# Designing a Minibinder Against a Host Attachment Protein

## The target site and the starting design

The target is a host attachment protein from the Terrabacteria group, and the sequence used here may be only one of its domains. Every structure described is a model's prediction, and each effect comes from comparing the interface scores that model gave to two designs. Nothing was measured, so whether any of these designs binds is unknown.

Target sequence: MKKEVGLWIDHRQAVIVTFVDRVEEIKRIVSGIEKYVAHPGITHRAHDDTTEVRRDRQDRRFDDYLSKYYAEVIAWIRDADSILIIGPGEAKGELQKQLEGQALNDRIVSVETSDRMTEGQVAAKVREYFQG

Starting minibinder sequence: SSLEERYEELREAVREAEELARGGDEEAREAFELLRAIFRYAERSYRRYRERRAREGMTPAVRERERDLLDFLDWLFELYEFFMRAARRSRRQ

Co-folded model of the target and the binder:
């Protein structure tokens, strides 16, 4: 059974459309970074890092966050025979680089720039690419 | 331009959020530093966009990148708003 996957991705969400044996499935993954920047309560911590050390730690946190987001996406698509990647900005290339690091780059059939799409538009684009 | 105006609006929000973080607890300051790191990413993306536009002009690809960057800045602005609302609530408790 051939598995074909197409996805639209930016830094906020990924819309993944999977075809197995002509059965279409749609999965949406959100980055969820809002949880880390909205704090209605107070948790007291003693933390004496300099501003430069704090900045470096936060930069690593953002990089780690993106890596985890892309890892979740990859978990859904890594067993596909063919992968179409679509997106408006830098997230598609960042995902492609992480797939390359896992020796999955030869599964990628195309990386295409596109504007924002609804889930329905993504599904139609992926369907046309693989079945049209 | 709409993108430049939105970028400047975000810079203003960053300054306001910084003031709130300075008056907040350590968790508020840590949350703000994450937001600042994301803003630094946005600054790099904005700079790369401007350099590409200067090199290539307003091609369809550059125009699509502009729209994506606008969406990213709008999303980041919303994150700053979430932070500022939470920081204001915490200070009144």
């Amino acid at each position: 059974m051939k598995k074909e996957v197409g996805l639209w991705i930016d830094h906020r969400q990924a819309v993944i459309v999977t075809f197995v044996d002509r059965v279409e499935e749609i999965k949406r993954i959100v980055s969820g970074i809002e949880k880390y920047v909205a704090h209605p309560g107070i948790t007291h911590r003693a933390h004496d890092d300099t501003t430069e050390v704090r900045r470096d730690r936060q930069d690593r946190r953002f990089d780690d966050y993106l890596s985890k987001y892309y890892a979740e996406v990859i978990a859904w698509i890594r067993d596909a025979d063919s992968i179409l990647i679509i997106g408006p900005g830098e997230a598609k290339g960042e995902l492609q680089k992480q797939l390359e690091g896992q020796a999955l780059n030869d599964r990628i059939v195309s990386v295409e720039t596109s504007d924002r799409m609804t889930e329905g538009q993504v599904a139609a684009k992926v369907r046309e690419y693989f079945q049209g | 331009s709409s993108l430049e105006e939105r970028y400047e609006e975000l810079r203003e929000a960053v300054r306001e959020a910084e003031e709130l973080a300075r008056g907040g607890d350590e968790e508020a300051r840590e949350a703000f530093e994450l937001l600042r790191a994301i803003f630094r990413y946005a600054e790099r993306s904005y700079r790369r966009y401007r350099e590409r536009r200067a090199r290539e002009g307003m091609t369809p690809a550059v125009r699509e990148r502009e729209r994506d960057l606008l969406d990213f800045l709008d999303w980041l602005f919303e994150l700053y708003e979430f932070f500022m609302r939470a920081a204001r609530r915490s200070r009144r408790q």

The site is built mostly from the target's helices. An apolar strip containing I33, V37, F62 and L66 runs through it, flanked by charged residues: the acids E34, D59, D63, E90 and E94, and the bases R55, R60 and R61. Loops holding H11, R12, P40, P88, G89 and D115 frame the edges.

The binder meets this surface with its helices 2 and 3. In the starting model, helix 2 places L34 and I38 on F62, and Y41 hydrogen-bonds to H11, E90 and E94. Helix 3 adds F72 against H11, and W75 against R12 and I33. This design is the first reference.

## The loop and first turn of helix 2

The first variant carried D to M at position 25, in the loop just before helix 2. The predicted effect was neutral, and the reference stayed. D25 had only grazed the target's I42 and T43, and M25 made no lasting contact at all. With so little there to begin with, there was probably little to lose.

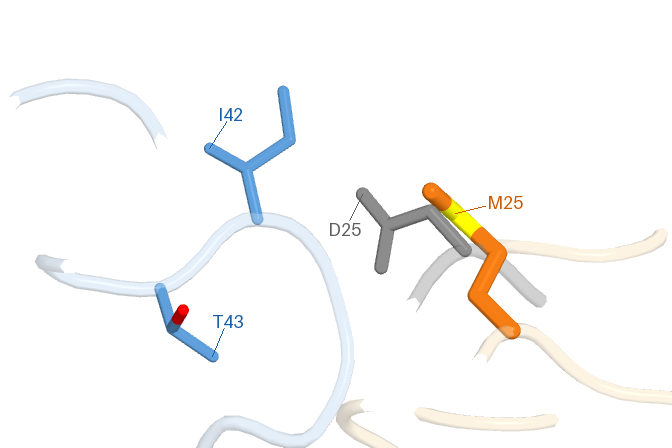
Close-up of D to M at position 25, with the old side chain gray, the new one orange and the target's I42 and T43 blue. These views use one predicted model apiece and draw its polar contacts as dashes; the text goes by what most predictions agree on, which may be fewer bonds.

Next came D to A at position 25. This variant was level with the reference by the score, so nothing was carried forward. The slight contact with I42 and T43 disappeared again, and the small alanine put nothing in its place. The likely reading is the same: this loop position sits at the margin of the interface.

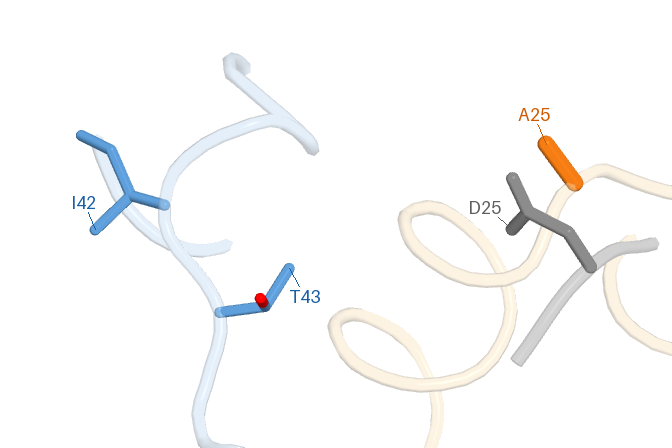
Close-up of D to A at position 25, with the target's I42 and T43.

Another variant paired D to G at position 25 with E to A at position 33, on helix 2. It too came out even in the prediction, and the reference was kept. E33 had rested on the target's R54 and Q58, whereas A33 only skimmed Q58 and R61. Meanwhile, the backbone of the binder's E30 gained a hydrogen bond to R61, which may have offset the lost contacts.

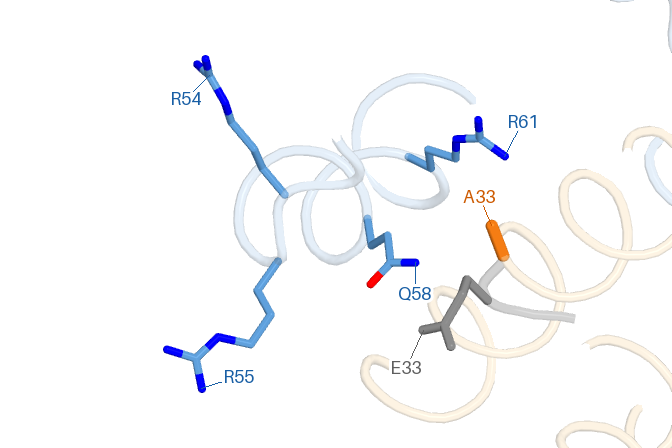
Close-up of E to A at position 33, with the target's R54, R55, Q58 and R61.

Two neighboring edits followed in the first turn of helix 2: E to P at position 26 and E to P at position 27. The variant came out ahead in the prediction and became the new reference. That is not obvious from the local contacts, since E26 gave up a salt bridge with R54 and its contacts with R45 and H47, while P27 just reached P40. Deeper in the site, R44 gained a salt bridge with D63, and Y41 gained contact with E94. Proline is well tolerated in a helix's first turn and may have steadied it, but the two edits cannot be told apart.

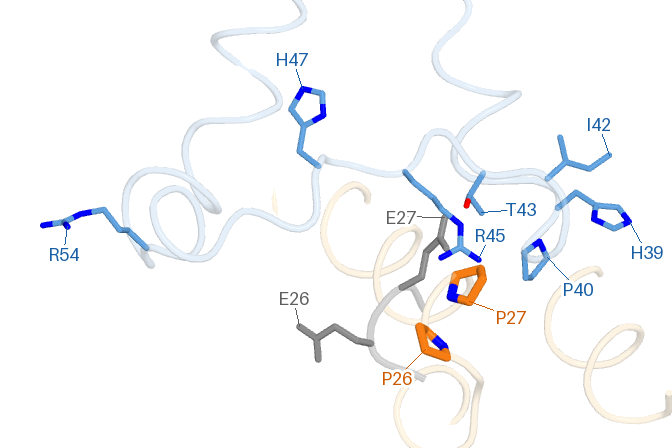
Close-up of E to P at positions 26 and 27, with target residues including P40, I42, R45, H47 and R54.

## From F62 to the far end of helix 3

The next variant changed F to Y at position 72, on helix 3. It was far inferior by the score, and the reference stood. F72 had lain against the target's H11 and F62. Y72 kept H11 and even gained a hydrogen bond to it, but lost F62. The added hydroxyl was probably a poor match for that apolar neighbor.

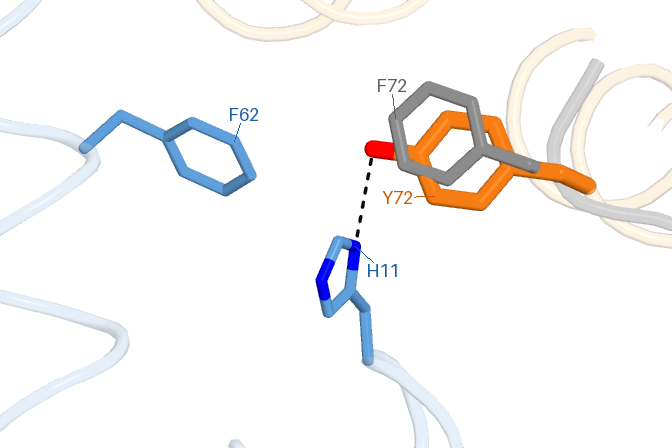
Close-up of F to Y at position 72, with the target's H11 and F62.

On helix 2, R to Y at position 44 was then tried. The predicted effect was strongly negative, so the reference was unchanged. R44 had formed a salt bridge with the target's D63 while lying along R60, despite their like charges. The model found no reliable placement for the variant, so its new contacts cannot be read. A neutral tyrosine cannot replace the charge pairing with D63, which is a likely part of the cost.

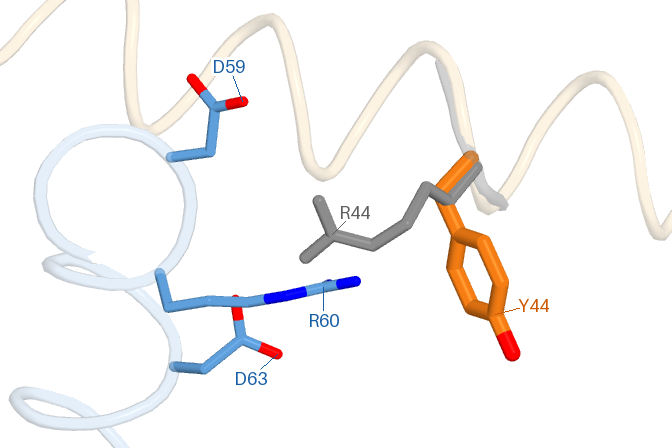
R to Y at position 44, laid onto the earlier design's pose, with the target's D59, R60 and D63.

Toward the end of helix 3, one variant carried A to E at position 87. It came out behind in the prediction and was not adopted. Neither side chain made a lasting contact with the target, so the contacts offer no explanation.

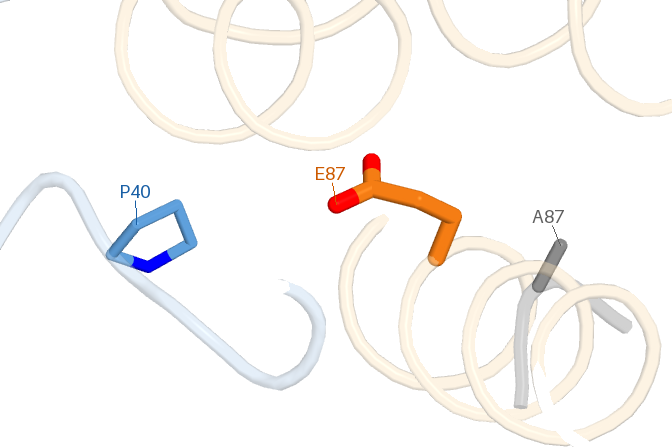
Close-up of A to E at position 87, with the target's P40.

A paired variant joined P to F at position 27 with S to V at position 90, near the binder's C-terminus. It was inferior by the score, and the reference held. F27 lay more firmly on the target's P40 than P27 had, while position 90 touched nothing before or after. The added contact evidently did not pay for itself, and the pairing leaves open which edit did the harm.

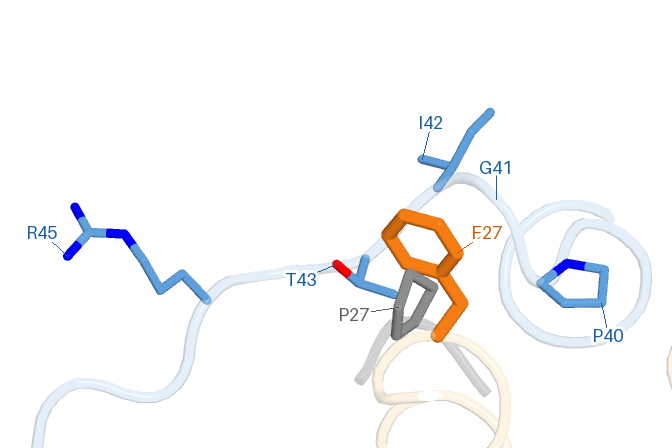
Close-up of P to F at position 27, with the target's P40, G41, I42, T43 and R45.

## The middle of the two helices

Two central positions changed together in the next variant: A to M at position 37, on helix 2, and W to Y at position 75, on helix 3. The predicted effect was strongly negative, and the reference remained. A37 had sat against the target's D59; W75 had covered R12 and I33 and hydrogen-bonded to E34. No dependable pose came back for the pair. Methionine is bulkier than alanine and tyrosine smaller than tryptophan, so either edit could have upset the fit.

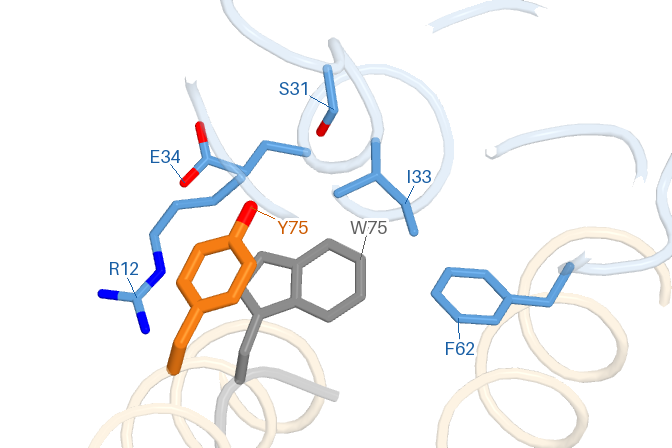
Close-up of W to Y at position 75, with the target's R12, S31, I33, E34 and F62.

Y to K at position 41, on helix 2, was combined with D to E at position 71, on helix 3. This variant fell far behind in the prediction, leaving the reference in place. Y41 had lain against F62, L66 and E94 and hydrogen-bonded to E90 and E94, whereas D71 had no steady target contact. The interface could not be modelled with confidence. Lysine's charge should suit the two glutamates, so loss of the aromatic ring is the likelier problem, though D71E cannot be excluded.

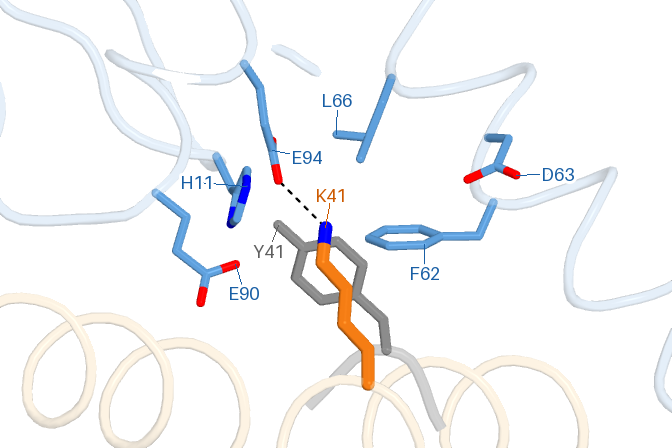
Close-up of Y to K at position 41, with the target's H11, F62, D63, L66, E90 and E94.

On helix 3, the next variant carried D to L at position 68. It was inferior by the score, and the reference was retained. Both side chains touched the target's P88 and G89, so the local contacts do not account for the drop. Elsewhere, L35 lost V37 and Y41 lost L66, two apolar contacts that may have mattered more.

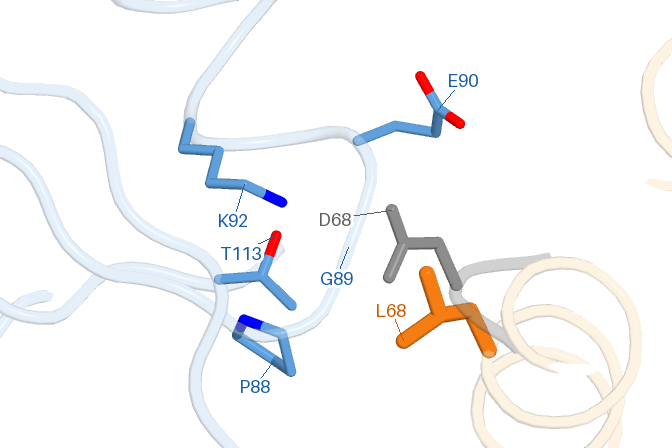
Close-up of D to L at position 68, with the target's P88, G89, E90, K92 and T113.

Position 27 was revisited alone, with P to Y. The predicted effect was nil, and the reference was kept. Y27 settled on the target's P40 and G41, where P27 had made only passing contact. Against that, W75 lost its hydrogen bond to E34 and L35 its contact with V37, so gains and losses may simply have balanced.

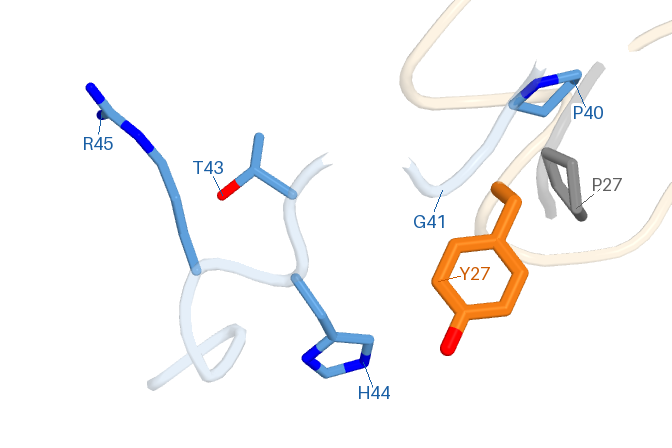
Close-up of P to Y at position 27, with the target's P40, G41, T43, H44 and R45.

## Helix 2 against the F62 surface

Another double variant brought A to T at position 37 and Y to H at position 41. It was far inferior by the score, so the reference did not move. A37's contact with D59 and Y41's contacts with F62, L66, E90 and E94 were all at stake, and no trustworthy pose emerged. Histidine is aromatic but smaller than tyrosine and lacks its hydroxyl, which may be why it could not stand in. The threonine may also have contributed.

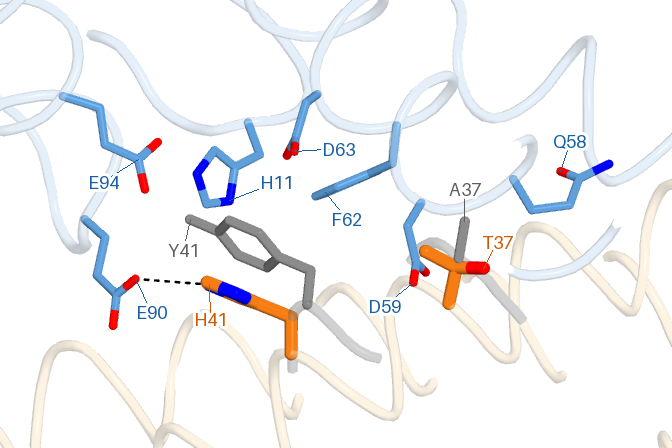
Close-up of A to T at position 37 and Y to H at position 41, with target residues including D59, F62, E90 and E94.

At position 34, L to S was tested. The predicted effect was strongly negative, and the reference survived. L34 had filled a patch formed by the target's I33, Y36 and V37; S34 kept only Y36. A short, polar side chain is a poor filler for an apolar patch, which probably explains much of the loss.

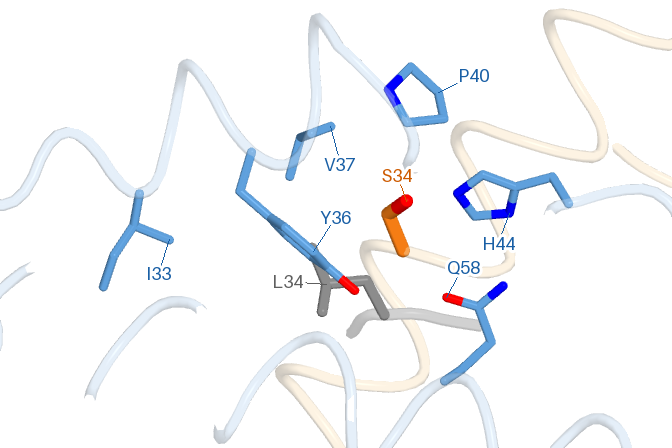
Close-up of L to S at position 34, with the target's I33, Y36, V37, P40, H44 and Q58.

Y to Q at position 41 then arrived alongside A to K at position 31, one helix face over. The variant came out far behind in the prediction and was set aside. A31 had only brushed V37, while Y41 held its full set of contacts with F62, L66, E90 and E94. Again the model settled on no reliable pose. Glutamine can hydrogen-bond but has no ring to lay on F62, a probable weakness, though A31K may share the blame.

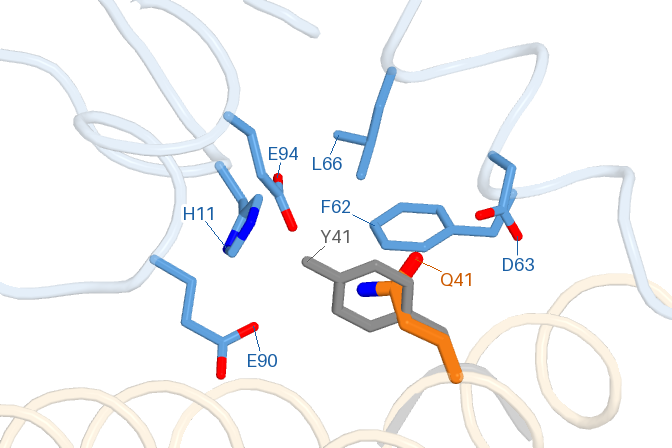
Y to Q at position 41, laid onto the earlier design's pose, with the target's H11, F62, D63, L66, E90 and E94.

A single edit at position 37 came next: A to S. This variant was far superior by the score and became the new reference. S37 kept the contact with D59, added R61 and F62, and its side chain hydrogen-bonded to the backbone of F62. Serine is barely larger than alanine, so it probably gained that bond without crowding the helix.

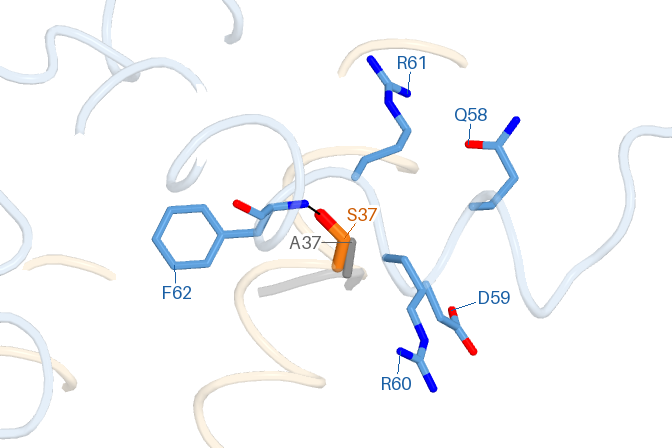
Close-up of A to S at position 37, with the target's Q58, D59, R60, R61 and F62.

## Helix 3 and its facing residues

On helix 3, R to T at position 65 was joined by L to K at position 79. The predicted effect was neutral, and the reference stayed. R65 gave up its salt bridge with the target's E90, while K79 formed a new one with E34 and kept its contact with V37. The whole pose shifted as well. One salt bridge may have paid for the other, but the separate effects are hidden.

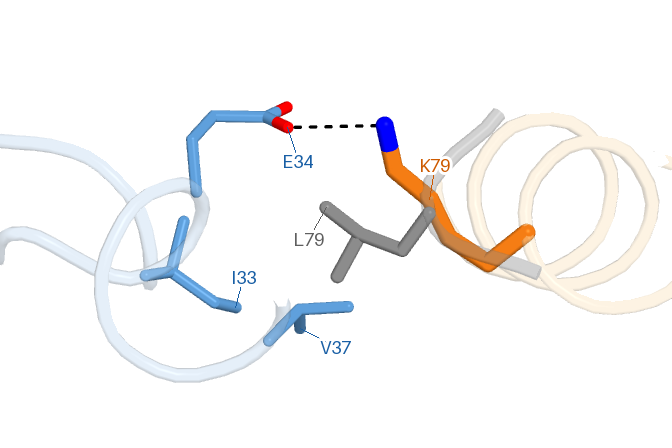
Close-up of L to K at position 79, with the target's I33, E34 and V37.

Back on helix 2, L to M at position 34 was tried. It matched the reference in the prediction and was not carried forward. M34 kept I33, V37 and R61 and added Y36 and F62, but the backbone of E30 lost its hydrogen bond to R61, and S37 lost its contact with D59. Methionine is also apolar, which fits its being tolerated here.

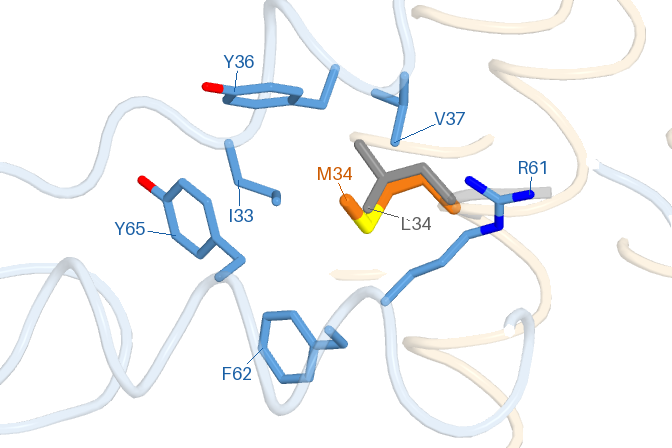
Close-up of L to M at position 34, with the target's I33, Y36, V37, R61, F62 and Y65.

The last variant changed E to Q at position 64, on helix 3. It was superior by the score and became the reference. E64 had sat near the target's D115, two negative charges together. Q64 instead rested on T113, and its side chain hydrogen-bonded to the backbone of P88. Removing the like-charge clash is the probable benefit.

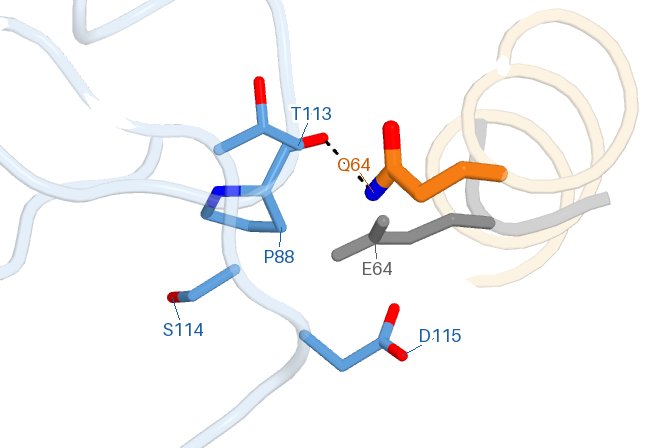
Close-up of E to Q at position 64, with the target's P88, T113, S114 and D115.

## The final design

The best design overall carries E26P, E27P, A37S and E64Q. It is predicted to be far better than the starting design, with a confidently modelled interface.

Final minibinder sequence: SSLEERYEELREAVREAEELARGGDPPAREAFELLRSIFRYAERSYRRYRERRAREGMTPAVRQRERDLLDFLDWLFELYEFFMRAARRSRRQ

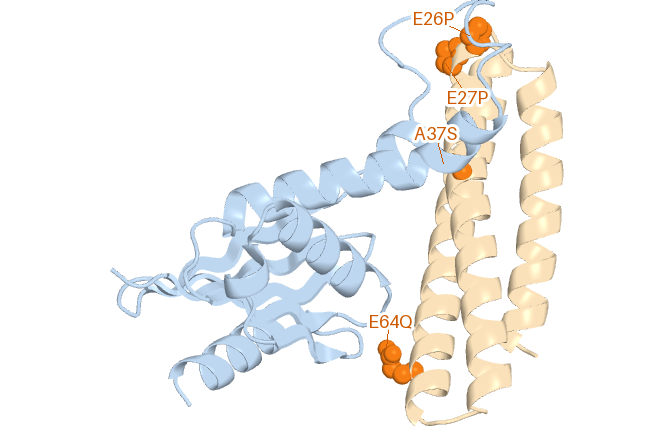
The whole final complex, with the target pale blue, the binder pale orange and the side chains that differ from the start shown as orange spheres.

## What this target wants from a binder

The predictions favor an apolar and aromatic core ringed by matched charges. On helix 2, position 34 needs an apolar side chain: leucine and methionine scored alike, while serine was costly. Position 37 favors serine, small enough to fit and able to hydrogen-bond to the backbone of F62. Methionine and threonine appeared there only in failed pairs, so their own effects remain unknown.

Tyrosine at position 41 looks central, reaching F62 and L66 as well as E90 and E94. Lysine, histidine and glutamine all fared badly there, but always beside a second edit, so the case is strong rather than proven. Position 44 favors arginine, which pairs with D63, over tyrosine.

On helix 3, position 72 favors phenylalanine over tyrosine, beside F62. Tryptophan at position 75 makes broad contacts worth keeping, though its only replacement was tested with A37M. Position 64 favors neutral glutamine over glutamate near D115, and position 68 favors aspartate over leucine.

The edges are more forgiving. Position 25 accepted methionine and alanine, and prolines at 26 and 27 helped as a pair. What to avoid, by these predictions, is polar substitution in the apolar core, loss of charge opposite D63, and negative charge near D115. It is also unwise to count contacts alone: several variants gained some without any predicted gain in binding.